# Side-chain replacements in a minibinder against a putative Streptomyces aminoglycoside phosphotransferase

The target, a putative aminoglycoside phosphotransferase from Streptomyces: MHGDFGPNNVLLDPDTFEVTAVVDWEFAHLGDPVEDLAWCEWIVRTHHPEHRIALGYFFRAYGGEVPPWRVRRTAMLTRCEELRQFCDRWEPNGPGVRLWQGRAAATADWQE

The starting design, an 80-residue minibinder: SEEERMARFRRKFRELVERAKKRAEEAKTLEEAYKVLEEAADELARLYKEYGIPERERLAYAKQLMATLLSSGIFSFFNQ

The two are predicted to dock like this:
């Protein structure tokens, strides 16, 4: 998880799930479906809001248990904080830290 | 064997994705687009159970199916 969370890991193609899957090869290695599922949702809500309807079909295609909203949002917030901390180690109080602070704040305000 | 079972699953998965992509490209109405998405998602979920695919492995296949459908342009019906 450590060297896999560079600022470049958050630069995704905004238009497709394909780019998300390619950039997030770390998810395939760790295998925690709750964290992976939640982050896919985060990418869509943040970068592809016009494709938000696809989330229901994505969960349906996943076919497993989808955790309740509180659990998914907590997973998203945890990942945002990890990315903020990574950016802070890279450049303390830099633009990346402020970016992820803002993203975490927005994520915390989301509703299902 | 497990290897043969997985080979059959992966073949069925590829066929499912190819059918879904073709249907998505041929869809002409929002209602047809919904049907393609719904049926492809449900078919994949059934395929996991039929071939005993562990839950931890299902996300990657779900991602691939959805990425293929998104790239087909099917969601253009929702931006009209």
């Amino acid at each position: 998880m450590h060297g896999d969370f560079g600022p470049n890991n958050v630069l995704l193609d905004p238009d497709t799930f394909e780019v998300t899957a390619v950039v997030d090869w770390e998810f395939a290695h760790l295998g925690d479906p709750v964290e992976d599922l939640a982050w896919c949702e985060w990418i869509v809500r943040t970068h592809h809001p016009e494709h938000r309807i696809a989330l229901g079909y994505f969960f349906r295609a996943y076919g497993g248990e989808v955790p309740p909203w509180r659990v998914r949002r907590t997973a998203m917030l945890t990942r945002c904080e990890e990315l903020r901390q990574f950016c802070d180690r890279w450049e303390p109080n830099g633009p990346g830290v402020r970016l992820w602070q803002g993203r975490a704040a927005a994520t915390a305000d989301w509703q299902e | 064997s497990e290897e043969e079972r997985m080979a059959r699953f992966r073949r069925k998965f590829r066929e499912l994705v190819e059918r879904a992509k073709k249907r998505a490209e041929e869809a002409k109405t929002l209602e047809e687009a919904y049907k393609v998405l719904e049926e492809a998602a449900d078919e994949l979920a059934r395929l996991y159970k039929e071939y005993g695919i562990p839950e931890r492995e299902r996300l990657a296949y779900a991602k691939q199916l959805m990425a293929t459908l998104l790239s087909s342009g099917i969601f253009s019906f929702f931006n009209q």

The site is mostly helical. Target I53, A54, Y57, F58, A61 and Y62 form a largely nonpolar surface that also carries the positive charge of R60. Target D36, L37 and C40 adjoin it, and loops contribute E50, H51 and G63 to E65. The binder meets this site with helices 2, 3 and 4.

Every structure and binding outcome here is computed, not measured. Each round makes its replacements in the best design so far, called the incumbent.

Round 1. Y48Q+L59R is predicted to bind far worse than the starting design. Binder Y48, on helix 2, hydrogen-bonds to the backbone of target A61 and rests against Y62. Binder L59, on helix 3, nestles among target D36, L37, F58 and Y62. The variant cannot be placed reliably. Losing a ring and crowding a charge among nonpolar groups are both plausible costs.

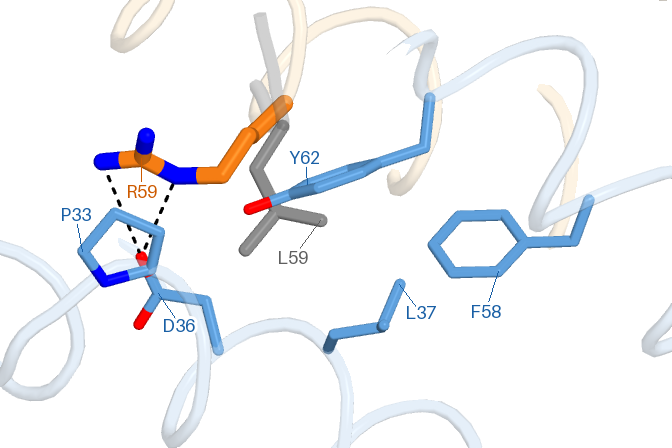
L59R near target D36, L37, F58 and Y62, with the old side chain gray, the new one orange and target residues blue. Here and below, any dashes link polar atoms that lie close in one sampled model; only those that persist from model to model count as bonds in the text.

Round 2. The binder bearing E55V+L59K is expected to hold the target far less well than the incumbent. Binder E55, on helix 3, hydrogen-bonds to target Y62, which a valine side chain cannot do, and lysine again puts a charge where leucine packs. No dependable complex emerges, and either replacement could be responsible.

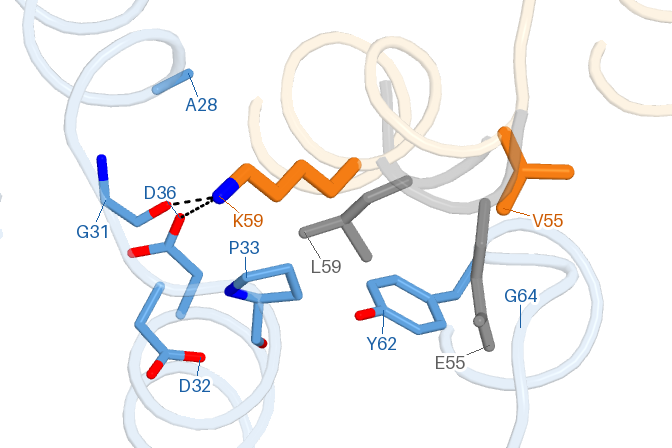
E55V+L59K with target P33, D36, Y62 and G64.

Round 3. E38M appears to impair predicted binding. Binder E38, on helix 2, lies against target R60 and forms a salt bridge with it. Methionine offers length without charge, so the lost pairing is the likely cost, although the variant's placement is uncertain.

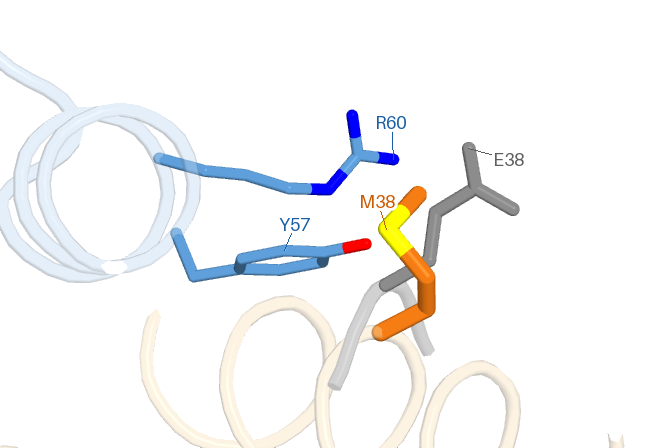
E38M beside target Y57 and R60.

Round 4. The computed reading of A41T+L65K is a probable large loss of affinity. Binder A41, on helix 2, sits against target R60 and A61, while binder L65, on helix 3, only grazes that alanine. A branched threonine may not fit where a methyl group does, but without a trustworthy structure the added lysine remains a suspect too.

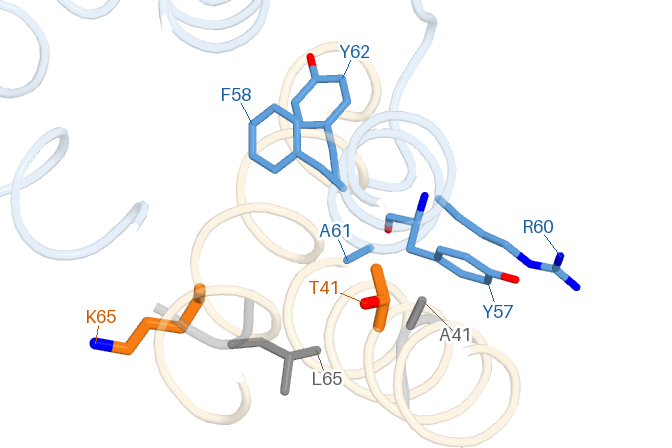
A41T+L65K laid onto the earlier design's pose, near target R60 and A61.

Round 5. Against the target, the R58N+F78L form is predicted to outperform the incumbent. On helix 3, binder R58 only brushes target Y62 and G63, whereas the shorter asparagine packs against Y62 and hydrogen-bonds to its backbone. On helix 4, binder positions 78 and 75 lose their packing around target I53, while elsewhere binder E38 gains target Y57. The new hydrogen bond may help, though its effect is not isolated. Both replacements carry forward.

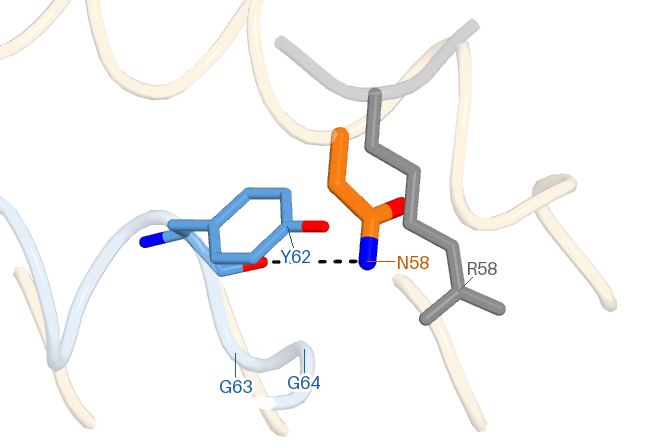
R58N beside target Y62, G63 and G64.

Round 6. Y48Q+N58Q, set against the new incumbent, comes out far worse in predicted binding. Binder Q48 keeps the hydrogen bond to the backbone of target A61 but loses the ring's packing against A61 and Y62. Binder Q58 does the reverse, still touching target Y62 but losing its backbone bond. Each position may need to supply packing and a hydrogen bond together.

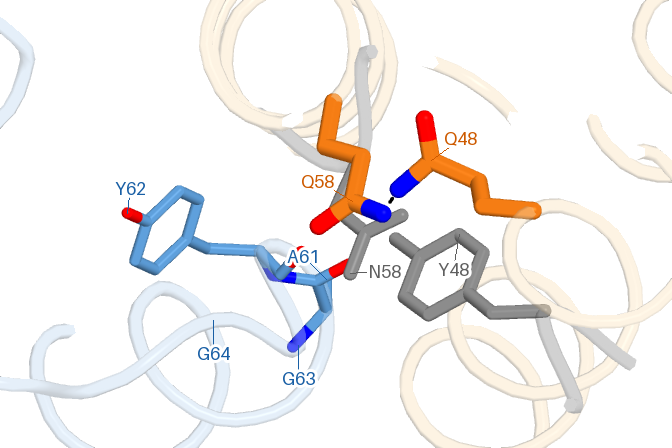
Y48Q+N58Q along target A61 to G64.

Round 7. The binder bearing R56M+M66Y is modelled as sticking far less well than the incumbent. Both positions lie on helix 3. Binder R56 hydrogen-bonds to the backbone of target G31 and touches P33, and binder M66 lies against target F17, Y57 and F58. Methionine cannot replace arginine as a donor, and a rigid tyrosine may fit poorly among those rings. No reliable pose is available to test either idea.

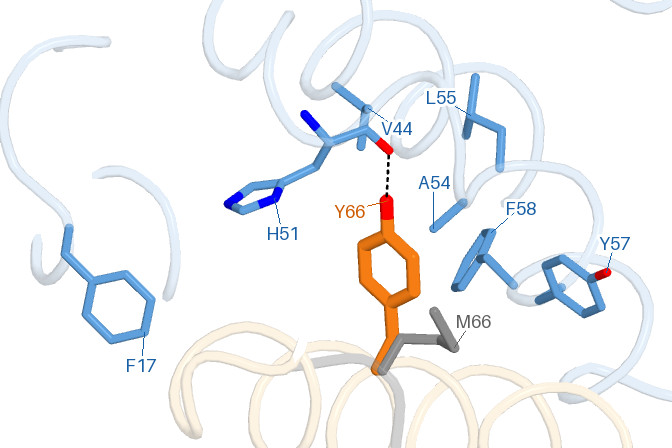
M66Y among target F17, A54, Y57 and F58.

Round 8. F77E+N79S appears to improve modelled binding. Neither original residue, both on helix 4, keeps steady contact with the target, and nor does the new glutamate. Binder S79, however, hydrogen-bonds to target E50 and H51, and binder L78 now leans on that histidine. A small hydroxyl seems suited to this polar loop, though binder E77 may contribute indirectly. Both replacements join the incumbent.

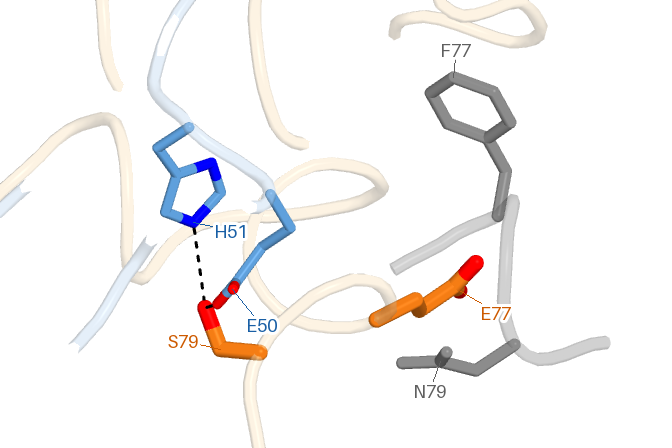
F77E+N79S near target E50 and H51, with the old binder laid onto the new pose.

Round 9. For Y48G, the prediction is probably a large drop in affinity. Glycine removes the side chain, and with it both the hydrogen bond to target A61 and the packing against A61 and Y62. The binder shifts, gaining contacts elsewhere while its A41 leaves target R60. This lone replacement shows that the tyrosine matters, though glycine may also loosen helix 2.

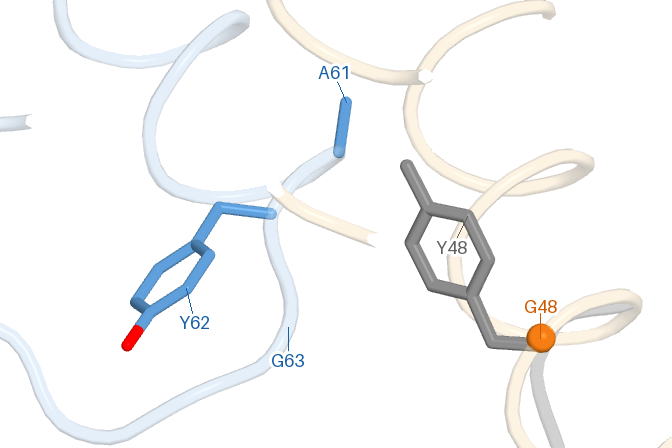
Y48G beside target A61, Y62 and G63.

Round 10. The K63V form is computed to bind better than the incumbent. Binder K63, on helix 3, lies against target C40 and F58. Valine keeps only the F58 contact, and binder M66 picks up target Y57 again. A compact nonpolar side chain plausibly suits this hydrophobic patch better than a long charged one. K63V is kept.

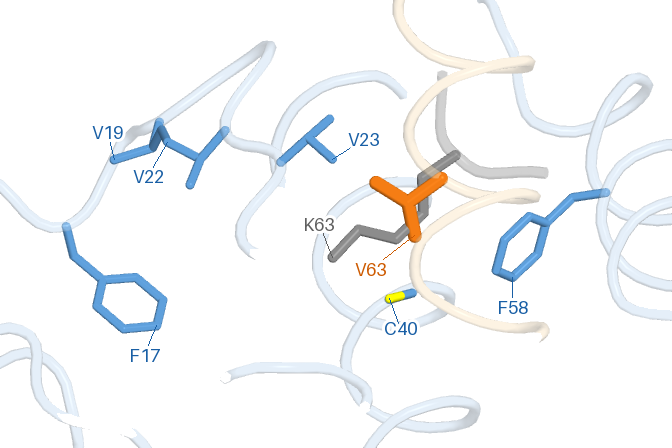
K63V with target F17, C40 and F58.

Round 11. Y34I+L59I ranks below the incumbent in predicted binding. On helix 2, binder Y34 spans target I53 and Y57, but isoleucine reaches only Y57. Binder I59 keeps target D36, L37 and Y62 while losing C40 and F58. Both side chains are nonpolar, which suggests a problem of reach or shape at one or both positions.

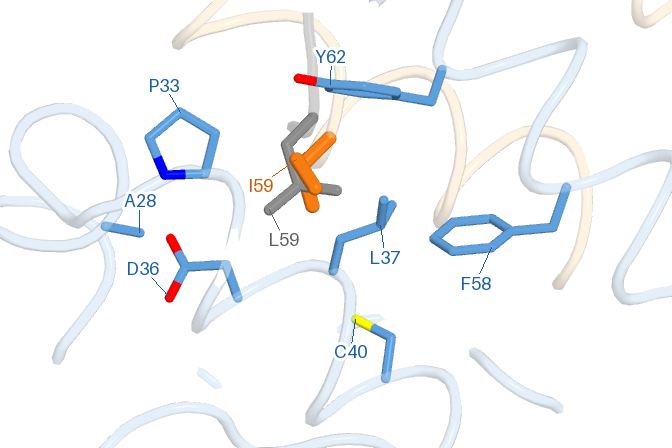
L59I among target D36, L37, C40, F58 and Y62.

Round 12. The binder bearing S79F is expected to attach far more weakly than the incumbent. Phenylalanine packs against target E50 and H51 but gives up serine's hydrogen bond to E50, and binder L78 loses touch with both target residues. The ring seems a poor partner for a carboxylate and may crowd out its own neighbor.

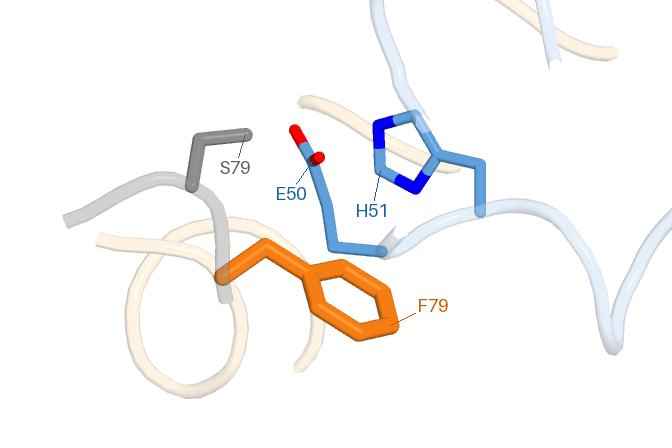
S79F beside target E50 and H51.

Round 13. A41S+D42Y appears to weaken predicted binding severely. Binder D42, on helix 2, forms a salt bridge with target R60, which tyrosine trades for packing against target A61. Binder S41 only skims the target where alanine sat snugly. The pose moves, and binder E38 no longer packs against target R60. A disrupted hold on that arginine is a reasonable explanation for the pair.

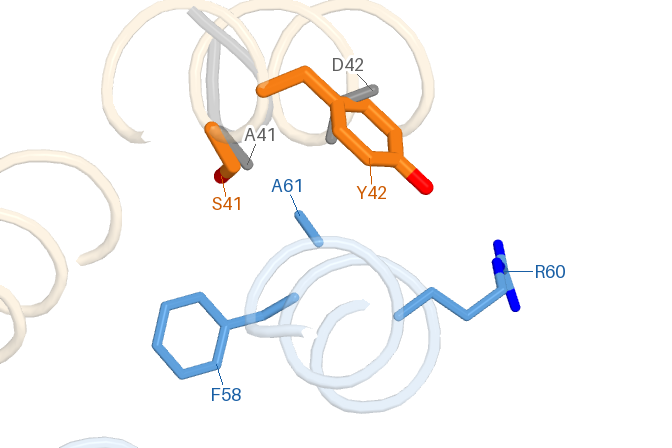
A41S+D42Y near target F58, R60 and A61, with the old binder laid onto the new pose.

Round 14. The computed reading of Y34W+L70M is a probable loss of affinity. Binder W34 adds target A54 to the tyrosine's contacts. On helix 3, binder M70 keeps leucine's contacts with target H51 and A54 and adds F17. The only contact lost is between binder L78 and target E50, so the contacts explain little. Touching more of the target need not mean fitting it better.

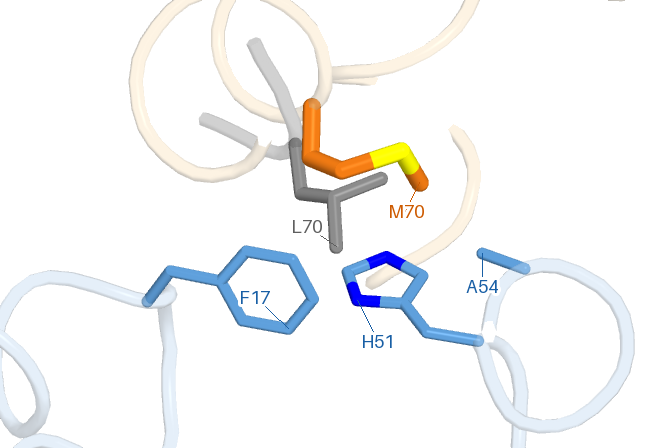
L70M with target F17, H51 and A54.

Round 15. Against the target, the L59W form is predicted to perform far worse than the incumbent. Leucine touches target D36, L37, C40, F58 and Y62. Tryptophan, despite its size, loses target L37 and F58, although binder V63 gains target C40. The broad, rigid ring probably cannot settle into the space that leucine fills.

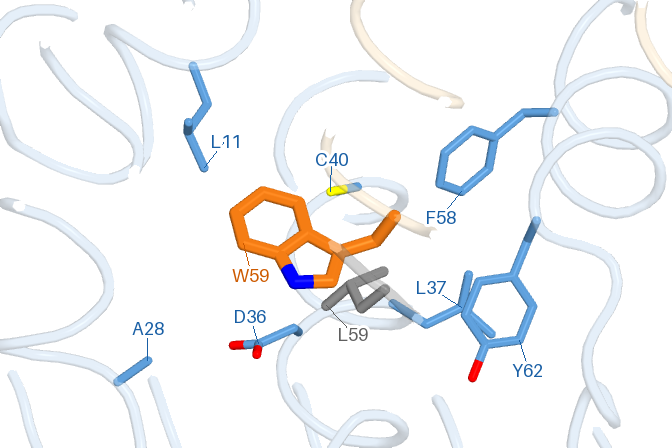
L59W among target D36, L37, C40, F58 and Y62.

Round 16. Y34F+Y61M falls far below the incumbent in modelled binding. Binder F34 still covers target I53 and Y57, and binder position 61, on helix 3, has no lasting target contact before or after. Yet the pose shifts: binder Y48 stops packing against target A61, and binder E55 loses target G64 and E65. Contacts at the replaced positions do not explain this, so the effect may be indirect.

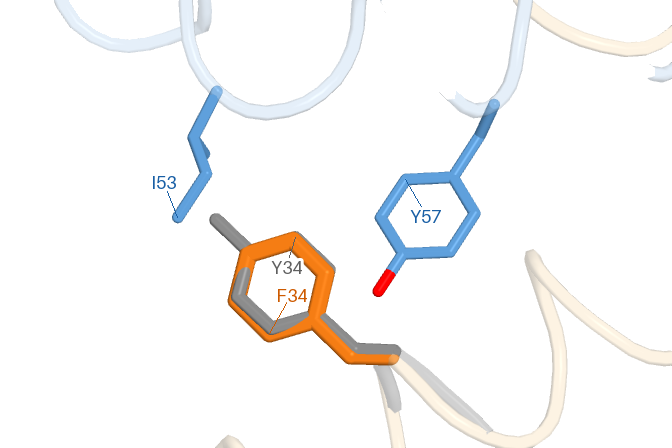
Y34F beside target I53 and Y57, with the old binder laid onto the new pose.

Round 17. The binder bearing L70F is predicted to stick less well than the incumbent. Phenylalanine meets target H51 and A54, just as leucine does. Some contacts appear elsewhere, but binder M66 loses target Y57, and binder L78 loses target E50 and H51. The extra bulk may unsettle nearby packing.

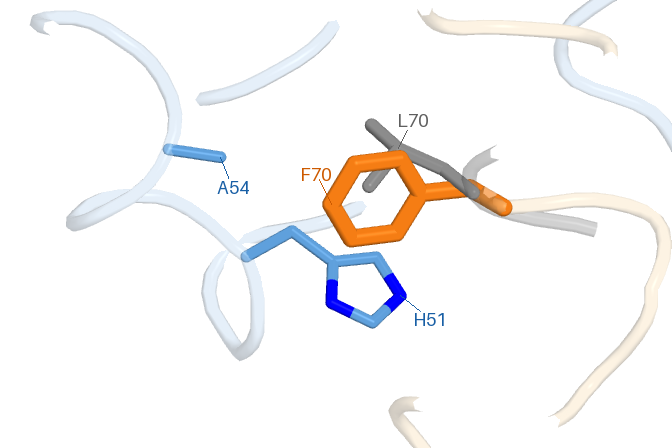
L70F beside target H51 and A54.

Round 18. E57L+L59I appears to leave predicted binding about the same, so the incumbent stays. Binder position 57, on helix 3, makes no steady target contact with either side chain. Binder I59 loses target C40 but this time keeps F58. Isoleucine therefore seems tolerable here, which hints that Y34I contributed to the loss in round 11, although E57L could be masking a cost.

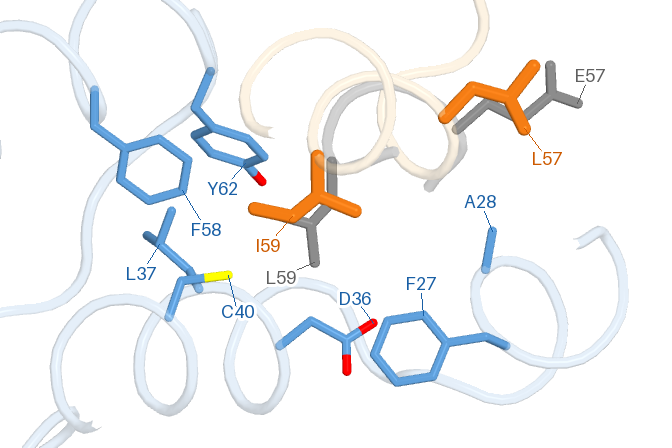
E57L+L59I with target D36, L37, C40, F58 and Y62.

Round 19. For Y48R, the prediction is probably a steep loss of affinity. Arginine only grazes target Y62 and G63, reproducing neither tyrosine's packing nor its bond to the backbone of target A61. Despite some gains along helix 2, binder A41, E55 and N58 also lose contacts. As with glutamine and glycine, the missing aromatic ring is a likely cause.

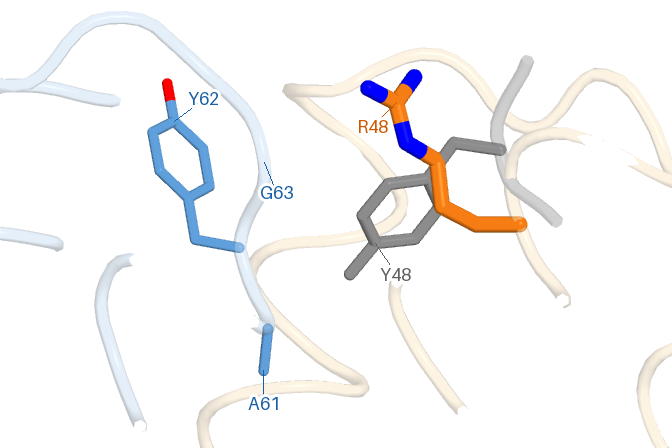
Y48R beside target A61, Y62 and G63.

The best design overall is the incumbent from round 10. It carries R58N+K63V+F77E+F78L+N79S and is predicted to bind far better than the start, with a confidently modelled interface.

Its sequence: SEEERMARFRRKFRELVERAKKRAEEAKTLEEAYKVLEEAADELARLYKEYGIPERENLAYAVQLMATLLSSGIFSELSQ

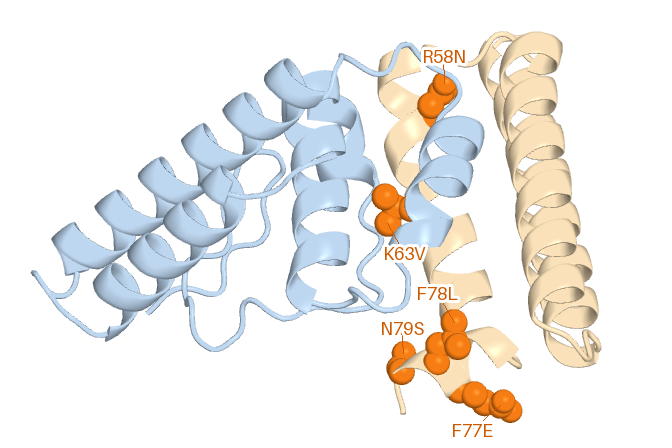
The final complex, with the target pale blue, the binder pale orange and the side chains that differ from the start as orange spheres.

For this target, the predictions favor a closely fitted nonpolar center. Binder L59, A62, V63 and M66 surround target F58. Position 59 prefers leucine and may accept isoleucine, and position 63 does better with valine than with lysine. On helix 2, the favored residues are Y48 against target A61 and Y62, Y34 over target I53 and Y57, and a small A41 against target R60 and A61. Of these three, only Y48 is tested alone.

Around that center, the predictions favor matched polar groups. Acidic binder E38 and D42 pair with target R60, binder E55 and N58 hydrogen-bond to target Y62, and binder S79 does the same with target E50. They disfavor removing the tyrosine at binder position 48 or the charge at 38, and placing bulky rings at 59, 70 or 79. On the weaker evidence of paired replacements, a positive charge at 59 is also best avoided.